# A helical minibinder on a flavodoxin-like domain

The surface this binder covers joins a partly hydrophobic helix to neighbouring strands and loops, which display a phenylalanine, exposed backbone groups and several basic side chains. It belongs to a flavodoxin-like domain-containing protein from Candidatus Lokiarchaeota archaeon. All structures and outcomes here are computed, with no binding experiment behind them.

Target sequence: MKVWIVHDSTFGNGKSLAEAMAEVFRQQIEVGIGHIKKITPRDVANDKPNLIIVGTPVRAFSTSFASKMWIRGLKRQLREVNHIIPLGMVFLTHAMPKKMVEIWGKRFHKILDRGIAIAEVYPGWLSGRVKDTQGPLEEGTTENFVHTAKQLLENMVK

Starting binder sequence: MEERLSGAAFREAAERIIRAFERRHGVRVSRRVMRRVERFLSDATDLFLRYPDVSARDQRMILVEVALFLERSLRRERRRRRRRRRRRR

Here is the predicted structure of the unmutated complex.
């Protein structure tokens, strides 16, 4: 079993959350992790993962264009290697209240969920709220991500 | 516990951000960009009027997003002008 976690973190908050989830998964399964500028969609597709997690910041009224293009690239590469990833999940880092970013979270979720390349996408998106534009994370945020990763791991290894 | 801004005070704060941006850069915000800001501010106002748990800090972070959006929009416009000037017409 293999999990890939990729992010487009600028200030380290998204990276920190990805690393916290990776630490949970590594207890029982193999984990790839990295920034979308360093990890290509082809590298991930060739690994034929069981779970893909993609994180992006919301900033200046948008999610990362690079993250959206990376997902589209992943779907293309998955088709070329005849692999369907059983499960996907998205997360957002954001300073605004969660209710204000809901539209971008729903859009980003839909970008991963659309088509047949990912069999099932975790409902909605996981909120990684920061106290200020550059951080730090709000209290309890990392623990919520760790909890979610534990639930996903339990379901995968059953 | 800091009290959050009224709808009117929130709108005034946003207008101050826009005016400061225009003064700092010597520009006027275009009608297209202003429409996006106005829609965003309307959505934000509806949010904090509906949900009392939206805090004063939340309002400040929403206002920071307006400032970030204005800066990004100007940067994109300046790149377009430089590309056009490099091409002979």
């Amino acid at each position: 079993m293999k999990v890939w976690i990729v992010h487009d973190s600028t200030f380290g908050n998204g990276k920190s959350l990805a690393e916290a989830m990776a630490e949970v998964f590594r207890q029982q399964i193999e984990v790839g992790i990295g920034h979308i500028k360093k990890i290509t969609p082809r590298d991930v597709a060739n690994d034929k993962p069981n779970l893909i997690i993609v994180g992006t910041p919301v900033r200046a009224f948008s999610t990362s264009f690079a993250s959206k293009m990376w997902i589209r690239g992943l779907k293309r590469q998955l088709r070329e290697v005849n692999h369907i990833i059983p499960l996907g999940m998205v997360f957002l880092t954001h300073a605004m209240p969660k209710k204000m970013v809901e539209i971008w979270g729903k859009r980003f979720h839909k970008i991963l969920d659309r088509g047949i390349a990912i069999a099932e996408v975790y409902p909605g998106w996981l909120s990684g709220r920061v106290k200020d534009t550059q951080g730090p994370l709000e209290e309890g945020t990392t623990e919520n991500f760790v909890h979610t990763a534990k639930q996903l791991l339990e379901n995968m290894v059953k | 516990m800091e009290e959050r801004l009224s709808g009117a005070a929130f709108r005034e704060a946003a207008e101050r951000i826009i005016r400061a941006f225009e003064r700092r850069h010597g520009v006027r915000v275009s009608r297209r960009v202003m429409r996006r800001v106005e829609r965003f501010l309307s959505d934000a106002t509806d949010l904090f009027l509906r949900y009392p748990d939206v805090s004063a800090r939340d309002q400040r972070m929403i206002l920071v997003e307006v400032a970030l959006f204005l800066e990004r929009s100007l940067r994109r416009e300046r790149r377009r002008r430089r590309r056009r000037r490099r091409r002979r017409r």

The 89-residue minibinder meets this surface mainly through helices 2 and 3. Each design makes one substitution in the template, the best binder up to that point, and is compared with it.

## The methionine patch

Carrying I62L, the complex is predicted to be about as stable as the template. On binder helix 3, leucine rests against target M96, P97 and M100 just as isoleucine does, suggesting that either aliphatic shape suits this nonpolar patch. The template keeps I62.

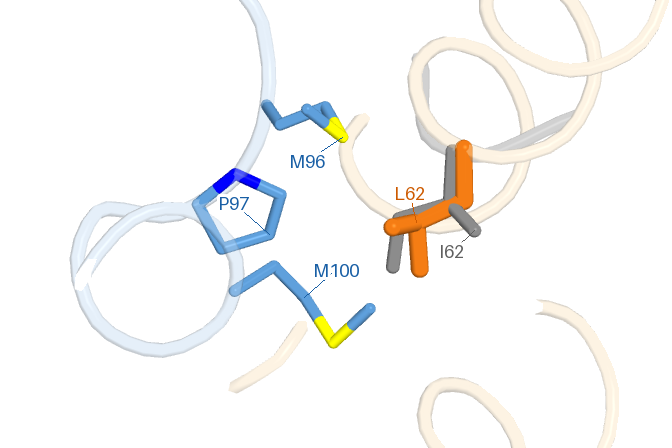
I62L beside target M96, P97 and M100, with the old side chain gray, the new one orange and target residues blue. Only one of the repeated predictions is pictured each time, with dashes for its possible hydrogen bonds; only those that persist from model to model count as bonds in the text.

In the models, F40V appears neutral for binding. The phenylalanine on binder helix 2 spans target F61, M96, M100 and W104, whereas valine reaches only F61. New contacts from binder R36 and V66 to target F61 may offset this, although binder E65 and R72 also lose interactions. F40 stays.

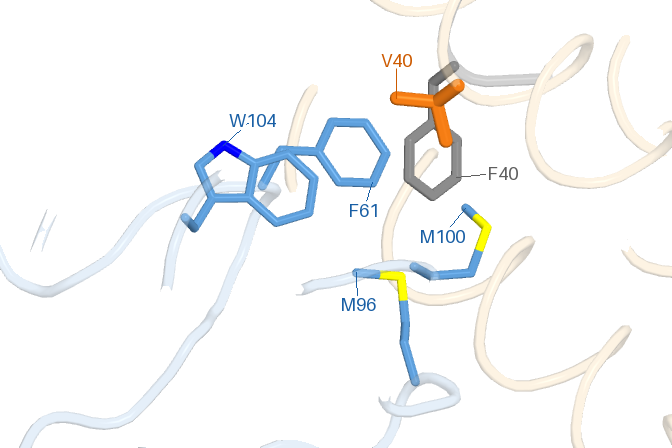
F40V with target F61, M96, M100 and W104.

## The rim around target K131

M61N in the binder leaves predicted binding essentially as it is. Methionine on helix 3 lies against target A95; asparagine keeps that contact and hydrogen-bonds to the backbone of target A95 and K131. Those bonds may merely repay the cost of taking an amide out of water. The substitution is not retained.

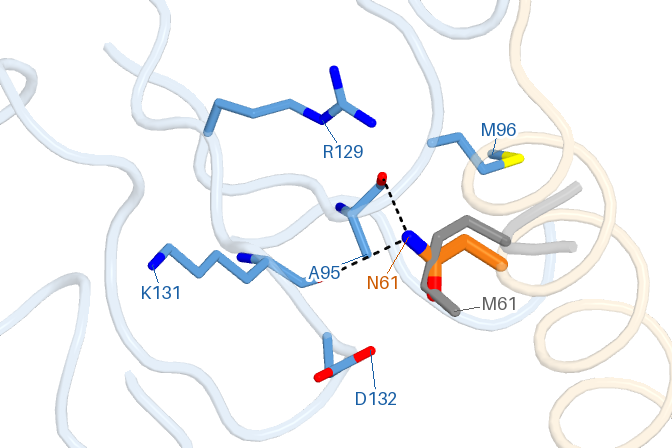
M61N with target A95, M96, R129, K131 and D132.

Following R57H, the binder is expected to bind more strongly. The arginine on helix 3 forms a salt bridge with target E138 but also sits near the like charge of target R129. Histidine, usually uncharged, has neither interaction and preserves the hydrogen bond to the backbone of target K131. Relief from repulsion plausibly outweighs the lost bridge, and H57 enters the template.

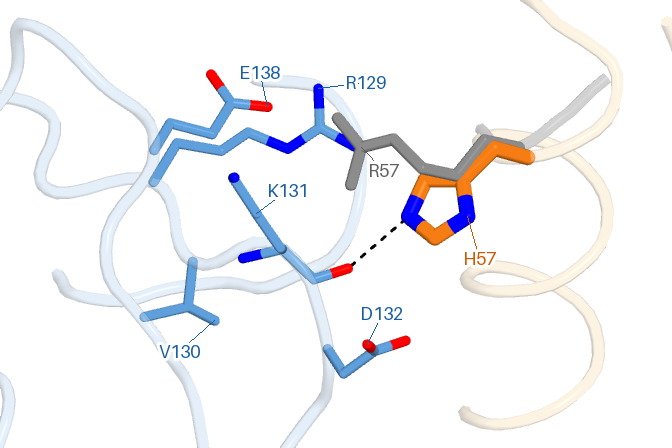
R57H with target R129, V130, K131, D132 and E138.

## Around target F61

With E65F, the modelled complex appears far less stable than the template. The glutamate on binder helix 3 nestles among target R59, A60, F61 and M96, hydrogen-bonding to the backbone of A60 and F61. Phenylalanine cannot make those bonds and may be too bulky, though no reliable binding arrangement emerges to show this. E65 stays.

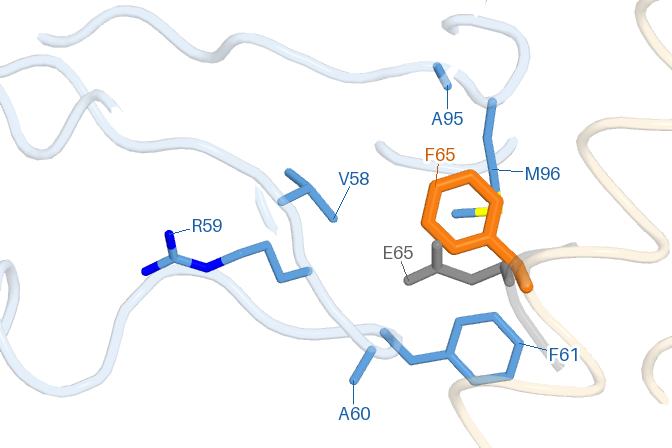
E65F with target V58, R59, A60, F61, A95 and M96.

The calculations suggest that V37P severely compromises binding. Valine only grazes target F61, and proline makes no persistent contact. Proline lacks a backbone amide hydrogen and probably distorts binder helix 2: further along it, F40 loses target M96 and M100, and A44 loses M100. The substitution is discarded.

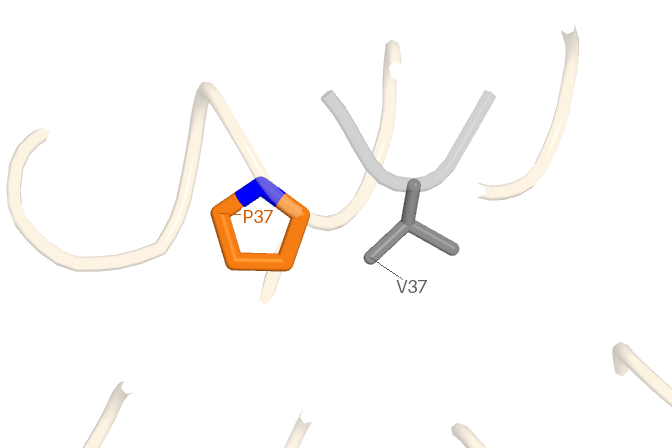
V37P, with the old binder overlaid on the new pose and no target residue near enough to draw.

F69V in the binder greatly weakens predicted binding. Both side chains reach from helix 3 to target A60 and F61, so the contact partners alone do not explain the loss. A broad aromatic ring presumably covers them more fully than a short, branched valine. The template keeps F69.

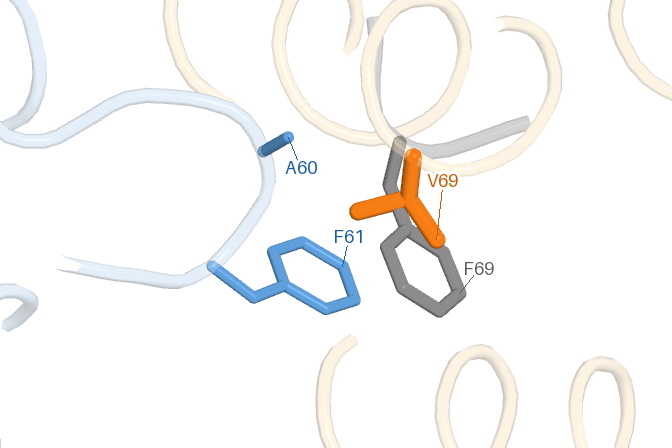
F69V with target A60 and F61.

After F40L, the binder is predicted to bind more weakly. Leucine keeps target F61 and W104 but gives up M96 and M100, while binder E65 slips off target A60. Lost methionine packing is an insufficient explanation, since valine loses it too without penalty. Leucine is set aside.

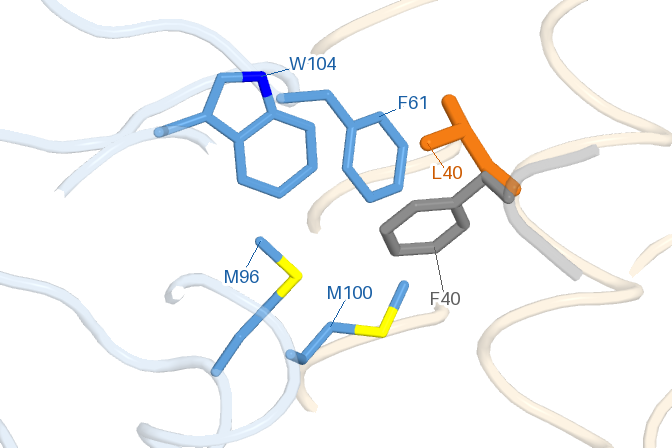
F40L with target F61, M96, M100 and W104.

Carrying F40N, the complex is computed to be far more stable than the template. Of the phenylalanine's partners, asparagine retains only target F61. Elsewhere, binder R36 hydrogen-bonds to the backbone of target F61, binder V66 packs against that residue, and binder V64 reaches target T133. A smaller side chain may let the helices settle differently, but valine brings similar R36 and V66 contacts without benefit, so the size of the gain remains unexplained. N40 joins H57 in the template.

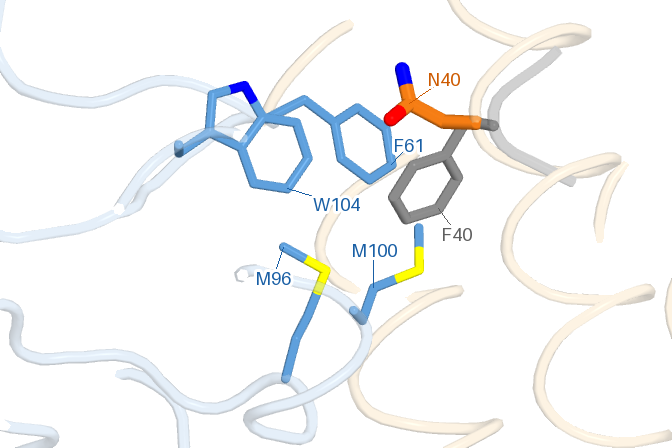
F40N with target F61, M96, M100 and W104.

## The target helix and adjoining loops

By prediction, L47Y compromises binding. Tyrosine on binder helix 2 touches target K99 and M100 as leucine does, but binder Y51, in the following loop, loses its packing against K99. The larger ring may disturb how that lysine is held. L47 stays.

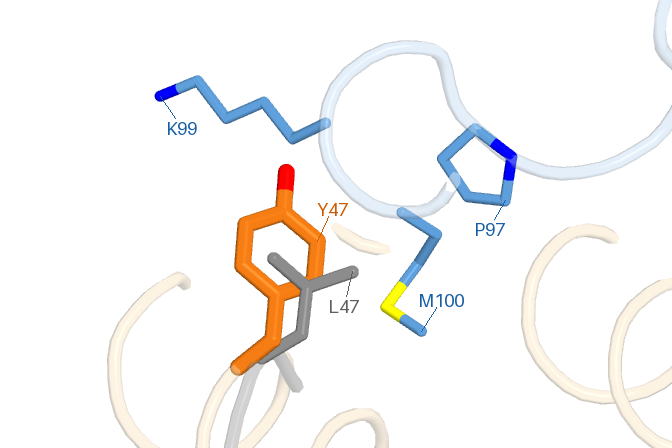
L47Y with target P97, K99 and M100.

E65A in the binder sharply weakens modelled binding. Alanine still touches target F61 and M96, but loses target R59 and the hydrogen bonds to the backbone of A60 and F61. Binder V64 also leaves target T133. Losing the glutamate's polar anchoring is a possible cause in this template, which keeps E65.

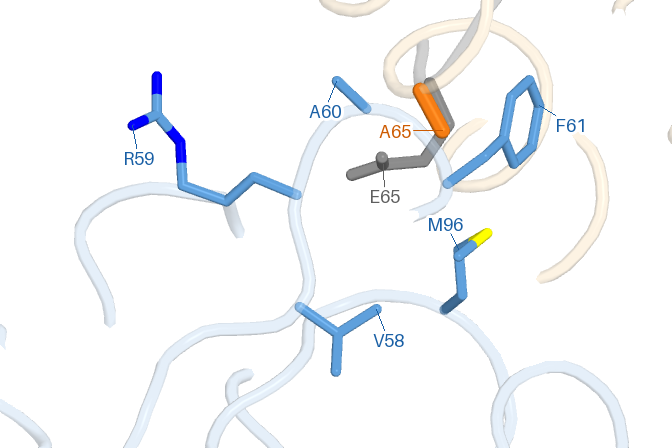
E65A with target V58, R59, A60, F61 and M96.

Following M61D, the binder is expected to bind far more weakly. Methionine's contact with target A95 gives way to a complex that cannot be placed with confidence. Since the similarly sized asparagine is tolerated, charge is the likely difficulty: aspartate cannot donate hydrogen bonds to backbone carbonyls and may be repelled by target D132. M61 remains.

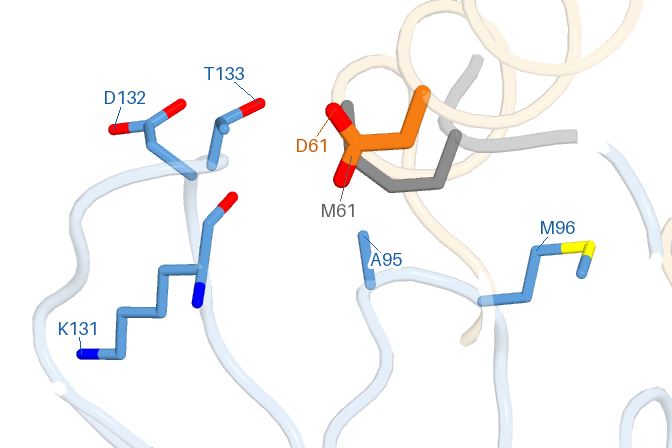
M61D with target A95, M96, K131, D132 and T133.

With D43H, the predicted complex appears more stable than the template. Aspartate on binder helix 2 scarcely reaches target M100, whereas histidine packs against it. A largely neutral ring is probably a better neighbour for methionine than a short carboxylate. H43 is carried forward with N40 and H57.

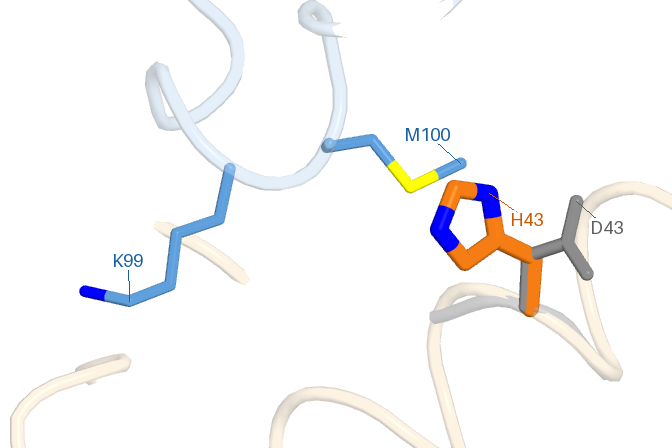
D43H with target K99 and M100.

Modelled in this updated template, L47Y appears to compromise binding. Tyrosine adds target P97 to leucine's contacts with K99 and M100, but the salt bridge between binder D53 and target K99 disappears. In both templates, then, the ring costs the lysine a partner from the binder's loop, which may explain the penalty. L47 is kept.

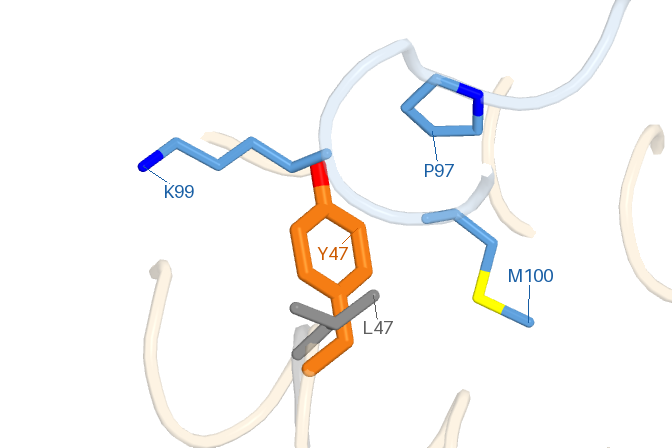
L47Y in the H43 template, with target P97, K99 and M100.

## Along binder helix 3

R83A in the binder leaves computed binding about unchanged. Neither arginine nor alanine makes lasting contact with the target from this position in the arginine-rich end of helix 3, consistent with the lack of effect. The template keeps R83.

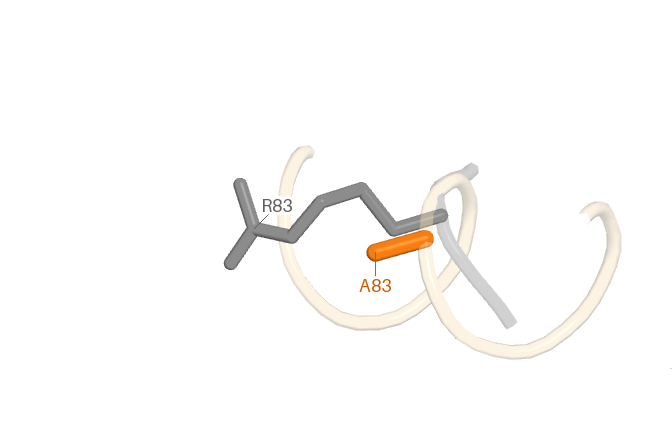
R83A, with no target residue near enough to draw.

Following E65A in the H43 template, the binder is predicted to bind about as strongly as before. Alanine again loses target R59 and the backbone hydrogen bonds, while binder M61 gains target M96 and binder R72 hydrogen-bonds to target S62. These may compensate, although binder V64 and L68 lose contacts. The two templates differ only by D43H, and the contacts do not clearly explain their different responses, so the need for glutamate is uncertain. E65 stays.

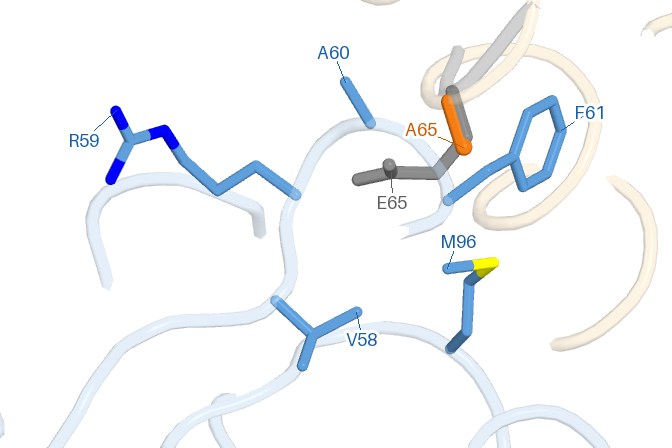
E65A in the H43 template, with target V58, R59, A60, F61 and M96.

## The assembled interface

The best design combines F40N, D43H and R57H. Its interface is modelled with confidence, and its predicted binding is far better than that of the starting binder.

Final binder sequence: MEERLSGAAFREAAERIIRAFERRHGVRVSRRVMRRVERNLSHATDLFLRYPDVSAHDQRMILVEVALFLERSLRRERRRRRRRRRRRR

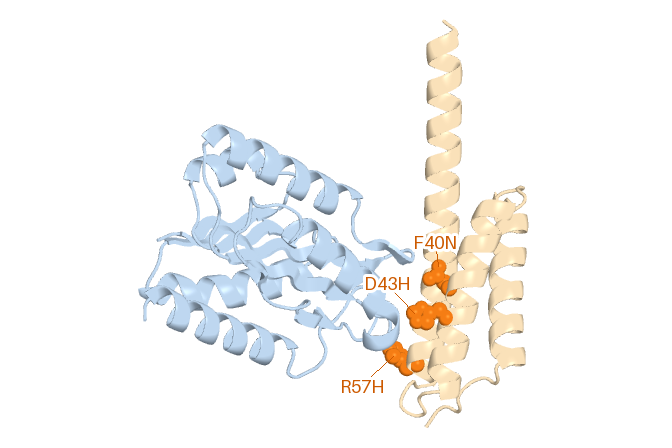
The final complex, with the target pale blue, the binder pale orange and the side chains that differ from the start as orange spheres.

The predictions favor close packing over target M96, P97 and M100, supplied by binder H43, A44, L47 and an isoleucine or leucine at 62. Around target F61, they favor an aromatic ring at binder position 69 and, among the residues tried, asparagine at 40. Glutamate at binder position 65 bonds to the target backbone and is the safer choice, since alanine is tolerated in only one template.

At the edges, binder D53 and D58 pair with target K99 and R129. The models prefer histidine to arginine at binder position 57 and accept uncharged methionine or asparagine at 61. They argue against proline at binder position 37, leucine at 40, tyrosine at 47, aspartate at 61, phenylalanine at 65 and valine at 69.